# Mutating a minibinder against a PD(D/E)XK endonuclease domain

A tryptophan on a strand of the target is the landmark of this site, with a proline-bearing loop and several lysines nearby. The target is a PD(D/E)XK endonuclease domain-containing protein from Pseudomonadota, possibly one domain of it, and the binder is a 75-residue minibinder. All structures and binding outcomes here are computed predictions, not laboratory measurements.

Target sequence: MNAQIVGNVGLYFVCCELSKRGWNVMPTSRNARGVDIIAYDLTATRYVGIQVKSLSKKNPVPLGNSLDKIMGDFWVIVNNLDAEPGIYVLKPEEVRSRAHRGVKEDKVSFWLQPKSYMLPEFQSQWERLNQTLPNPQSCVRPERSGGP

Starting binder: DLSLEEVLENFSDNPEQMKEAVTMLISMLEDMIFGLDEYLNEFRTNFSKAYSEGDIDAMKSVLDDTKAFVIDMMQ

The tryptophan is target W111, and binder I33, L36 and M73 gather around it. Binder F34 lies along the target's strands from G102 to S109, while binder helix 4 meets the target's S56–P60 loop. Each candidate is compared with the parent sequence, the best design up to that point. All mutations are in the binder.

## 1. E30I+Y39H+M74I

With E30I+Y39H+M74I, predicted affinity decreases sharply. In the parent, E30 makes a backbone hydrogen bond to target K104, Y39 rests on target P60, and M74 grazes target A3. The candidate has no reliable placement on the target, so its contacts cannot be read and no single mutation can be blamed.

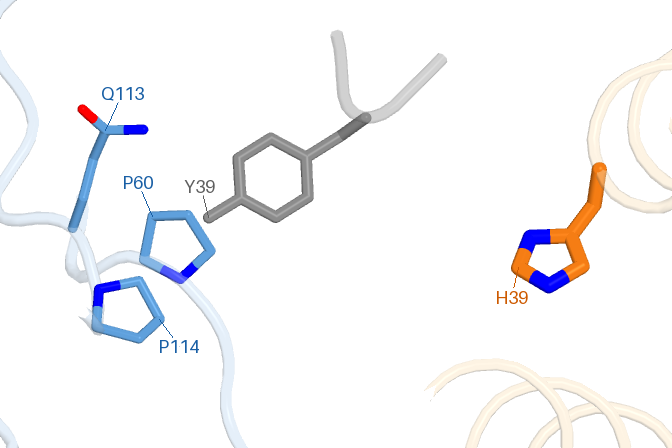
Y39H overlaid on the parent's pose near target P60, Q113 and P114, with the old side chain gray, the new one orange and target residues blue. In every panel, a dashed line is a polar contact in that particular model; the description keeps to bonds found in a majority of the models.

## 2. G35Y+L36I+F69S

G35Y+L36I+F69S is expected to hurt badly. The parent's loop residue G35 hydrogen-bonds through its backbone to target H100, L36 sits against target P60, W111 and Q113, and F69 covers target N59 and P60. The candidate's binding geometry is uncertain. Stiffening a glycine loop or removing hydrophobic bulk could each contribute.

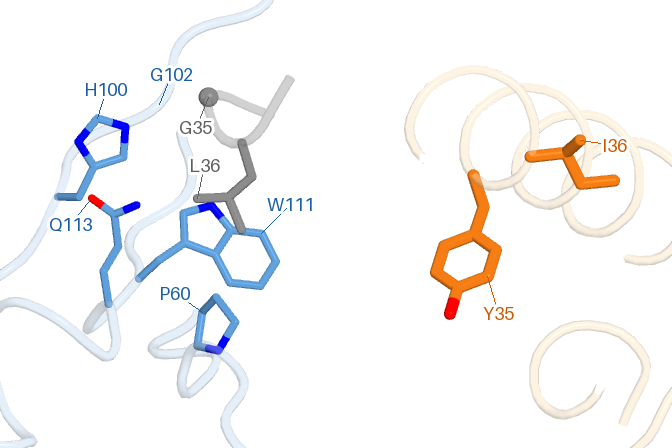
G35Y and L36I overlaid on the parent's pose, with target P60, H100, W111 and Q113.

## 3. E30D+I33V+F34L

E30D+I33V+F34L scores about level with the parent. D30 keeps the backbone bond to target K104 and adds a salt bridge to it, and V33 still touches target W111. L34 holds target K104 and K107–S109 but gives up G102, V103 and the hydrogen bond to S109. Gains and losses may cancel, and the starting design remains the parent.

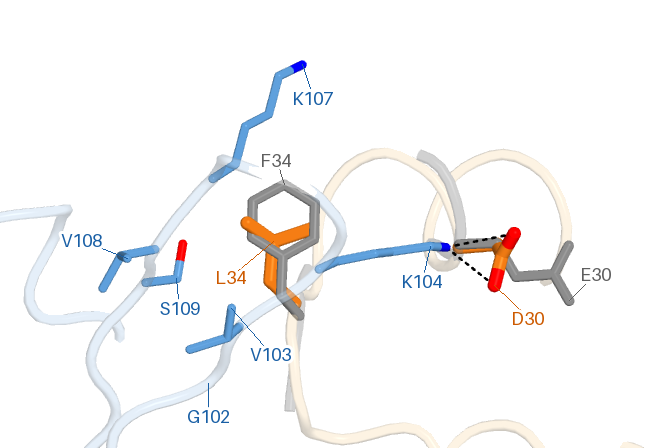
F34L and E30D beside target G102–K104 and K107–S109.

## 4. I33V

With I33V alone, predicted affinity increases. Both isoleucine and valine meet target W111 from this loop position, so the contacts do not explain the gain. The shorter branched side chain may simply fit the indole more comfortably. The result also suggests that E30D and F34L together offset a benefit in candidate 3. I33V is carried forward into the parent sequence.

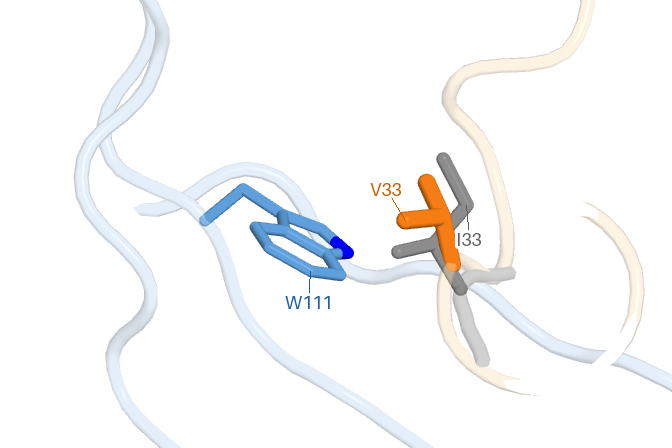
I33V next to target W111.

## 5. F34P+L36F+F43Y

The predicted effect of F34P+L36F+F43Y is strongly negative. Where F34 spreads across the target's strands, P34 reaches only K107 and S109, and its backbone bond goes to S109 instead of W111. F36 keeps target P60 and W111 but loses Q113, while Y43 only brushes target N59. Binder M73 gains target P62, but the backbone bonds of binder E30 and G35 disappear. A loosened loop is a plausible cause.

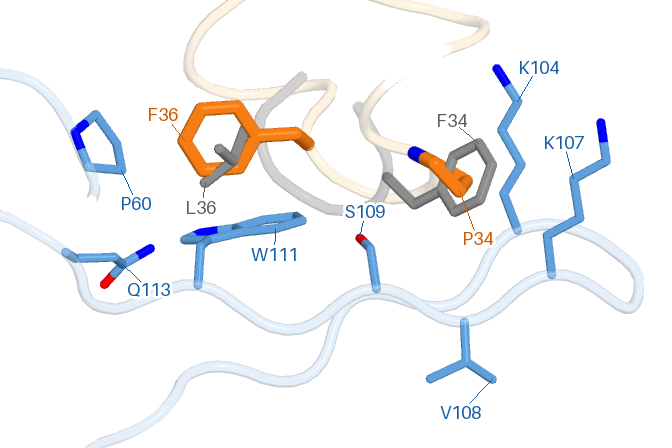
F34P and L36F among target P60, K104, K107–S109, W111 and Q113.

## 6. L36F

L36F by itself scores below the parent. At the start of helix 3, the ring keeps leucine's target partners, P60, W111 and Q113, and adds H100. Meanwhile binder G35 loses its backbone bond to H100. In these surroundings the larger side chain may crowd the neighbouring loop, so more contact need not mean a better fit.

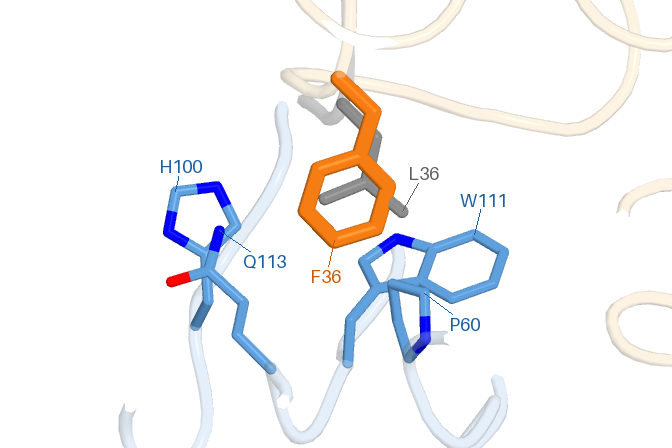
L36F with target P60, H100, W111 and Q113.

## 7. E38I+Y39F+I71S

Predicted affinity decreases steeply with E38I+Y39F+I71S. Position 38 loses a faint contact with target Q113, and F39 stays on target P60 without the tyrosine hydroxyl. In helix 4, serine merely skims target A3, which isoleucine had covered. That lost hydrophobic contact could matter, but the mutations cannot be separated here.

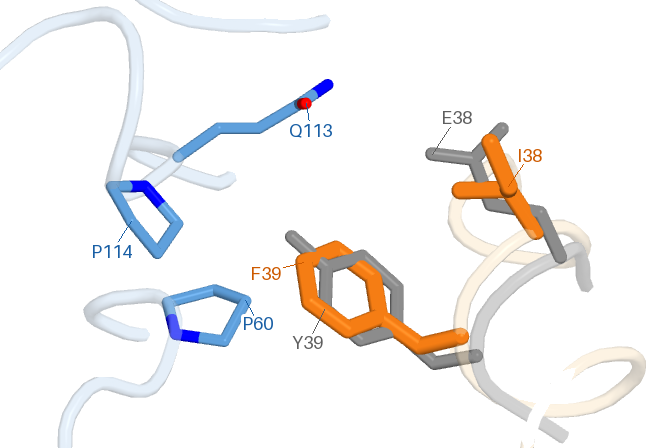
Y39F and E38I near target P60, Q113 and P114.

## 8. F34Y+D65W+F69I

F34Y+D65W+F69I scores far below the parent. Y34 keeps the strand contacts and adds target V108, with its backbone bond shifting from target W111 to S109. W65 lies against target K57 but cannot form aspartate's salt bridge, and I69 loses target P60. Binder D72 also loses its bond to the K57 backbone and its packing against N59, and binder M73 leaves P60. The pattern suggests that helix 4 sits less well on the target loop.

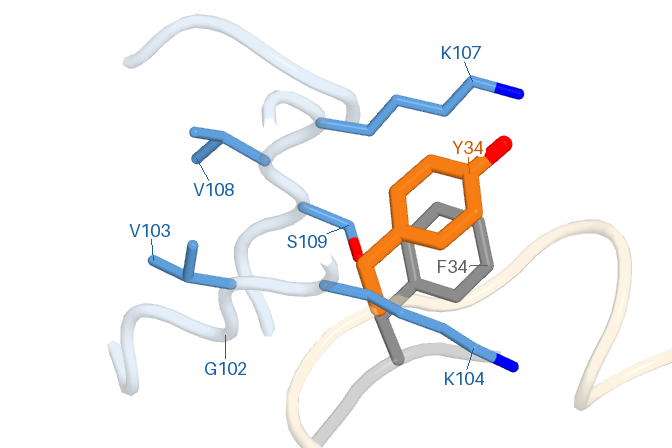
F34Y along target G102–K104 and K107–S109.

## 9. F34P

On its own, F34P has a negative predicted effect. Proline touches only target K107, and the backbone bond to target W111 is gone. Binder E30 loses its bond to target K104 and binder L36 leaves target Q113, although binder D37 finds a salt bridge with K104. Proline is short, rigid and lacks a backbone NH, which probably makes it a poor partner for these strands.

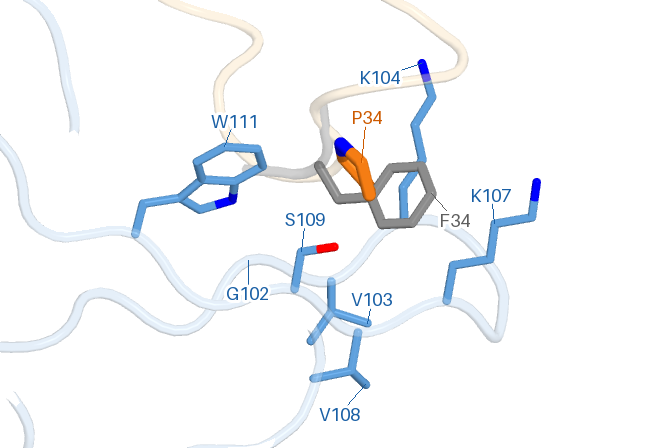
F34P with target G102–K104, K107–S109 and W111.

## 10. Q75H

Q75H is expected to hurt binding. The binder's terminal glutamine hydrogen-bonds to the backbone of target A3, whereas histidine lies against target A3 and G7 without that bond. A flexible amide is probably better than a ring at reaching exposed backbone here.

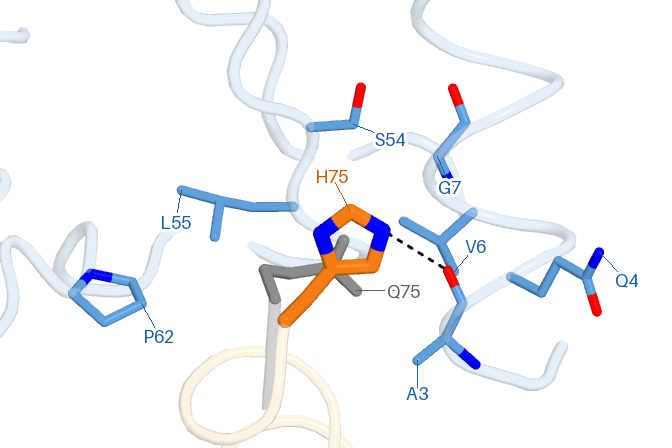
Q75H near target A3, G7, S54 and P62.

## 11. E30Q+D31Y+F69Y

E30Q+D31Y+F69Y brings a large decrease in predicted affinity. Q30 trades the backbone bond to target K104 for a glancing contact, and Y31 loses aspartate's slight contact with the same lysine. Y69 meets target N59 and P60 as phenylalanine does. Removing negative charge from helix 2 beside a lysine may be costly, though the added hydroxyl at 69 could also be responsible.

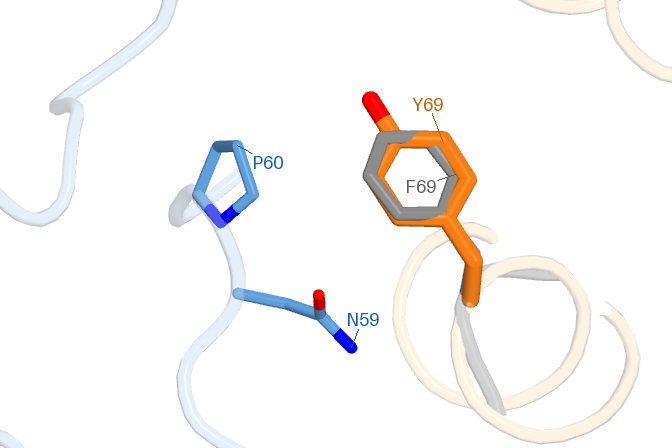
F69Y against target N59 and P60.

## 12. A68S

A68S leaves predicted affinity essentially unchanged. Serine lies against target K57 just as alanine does, and its hydroxyl gains no hydrogen bond to the target. Either small side chain seems acceptable at this spot on helix 4, and the parent keeps alanine.

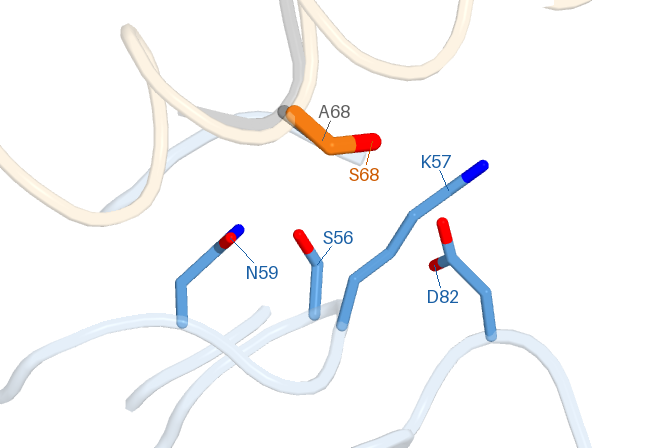
A68S beside target S56, K57 and N59.

## 13. D72V

For D72V, the predicted effect is severely negative. D72 nestles against target L55, S56 and N59, hydrogen-bonding to the backbone of S56 and K57 and to the side chains of S56 and N59. Valine's side chain can make none of these bonds, and the candidate cannot be placed on the target with confidence. The carboxylate appears to anchor helix 4 to this loop.

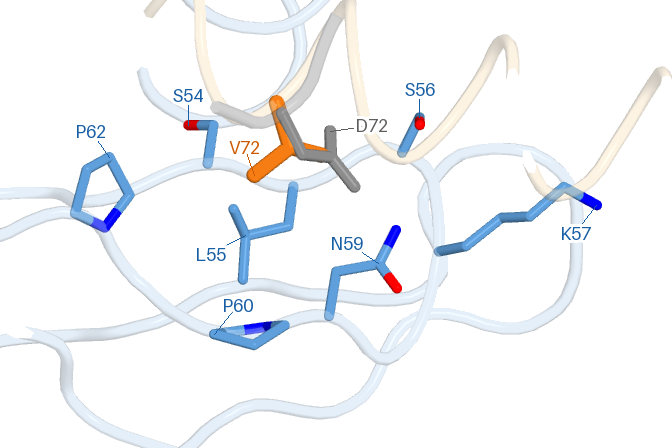
D72V overlaid on the parent's pose, with target S54–K57, N59 and P60.

## 14. L36F+A68G+F69L

Predicted affinity increases with L36F+A68G+F69L. F36 contacts target P60 and W111 but no longer Q113. G68 only grazes target S56, K57 and N59, and L69 keeps N59 while leaving P60. Binder F34 gains target V108 and binder M73 gains target P62, while the backbone bonds from binder E30 to K104, F34 to W111 and G35 to H100 are lost.

Since L36F alone scores below the parent, its setting seems to matter. Smaller residues at 68 and 69 may make room for the ring near target P60, but neither is tested alone. All three mutations are carried forward.

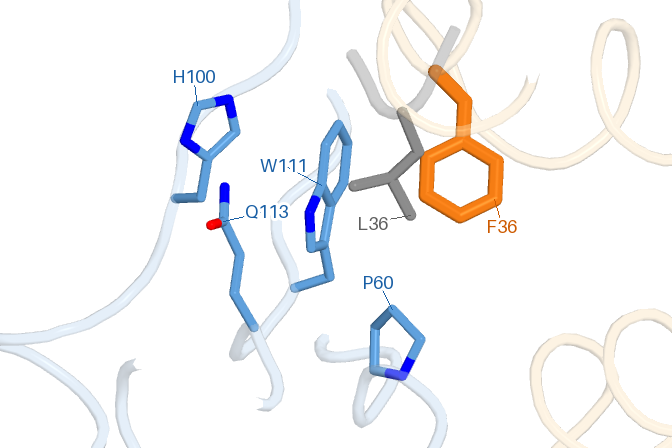
L36F among target P60, H100, W111 and Q113.

## 15. Y39F

Y39F scores well below the new parent, a large drop. Both rings rest on target P60, and binder G68 even gains a backbone bond to target S56, so the contacts do not account for the loss. Only the hydroxyl is removed, which suggests it matters at the polar edge of the interface or within the binder. It may also have contributed in candidates 1 and 7.

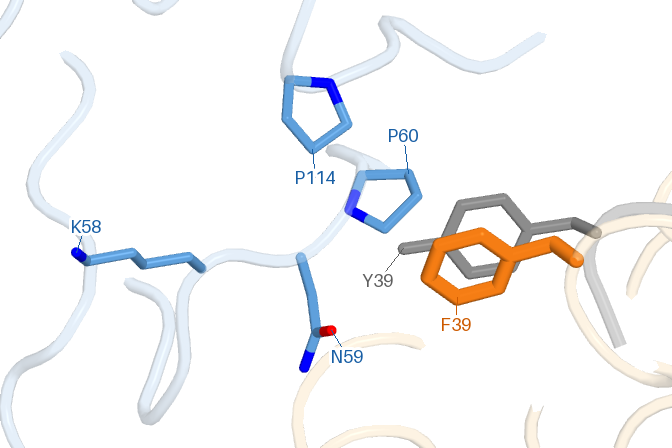
Y39F near target K58, N59, P60 and P114.

## 16. D37E

D37E is expected to hurt substantially. D37 has no persistent target contact, and the longer glutamate only brushes target K104. Elsewhere, binder F34 loses target V108 and binder Q75 loses its bond to the target S54 backbone, while binder Y39, G68 and M73 gain contacts with target N59, S56 and W111, respectively. These scattered changes give no clear cause. Aspartate may help shape the start of helix 3.

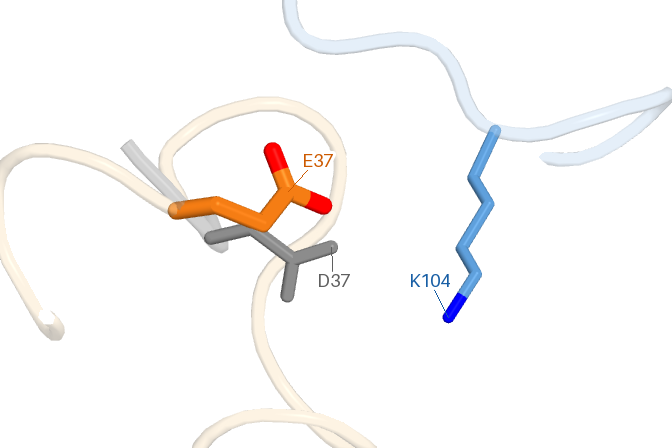
D37E beside target K104.

## What this target wants from a binder

The best design is candidate 14, carrying I33V+L36F+A68G+F69L. It scores far above the starting binder, and its modelled interface is confident.

Final binder: DLSLEEVLENFSDNPEQMKEAVTMLISMLEDMVFGFDEYLNEFRTNFSKAYSEGDIDAMKSVLDDTKGLVIDMMQ

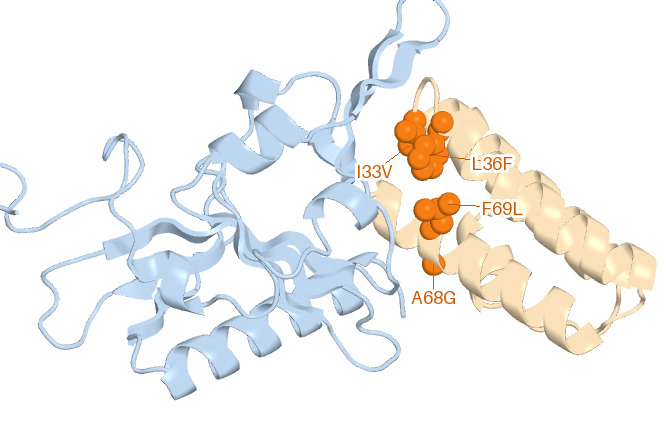
The whole final complex, with the target pale blue, the binder pale orange and the side chains that differ from the start as orange spheres.

The predictions favor hydrophobic cover over target W111 and P60. Binder V33 supplies a compact side chain against W111, F36 spans both residues, and Y39 and M73 meet P60. Phenylalanine at 36 is favored only in combination with the smaller G68 and L69. Binder 34 appears to need a sizeable hydrophobic side chain along target K104 and K107–S109.

The target's S54–N59 stretch calls for polar partners, above all binder D72 with its hydrogen-bond network. In the final model, binder Q75 bonds to the S54 backbone, and binder D64 forms the salt bridge with K57 that D65 makes at the start. Binder I71 covers target A3.

The predictions argue against proline at 34, valine at 72 and histidine at 75. They also favor keeping Y39 and D37, where even conservative replacements carry a large predicted cost that the contacts alone would not reveal.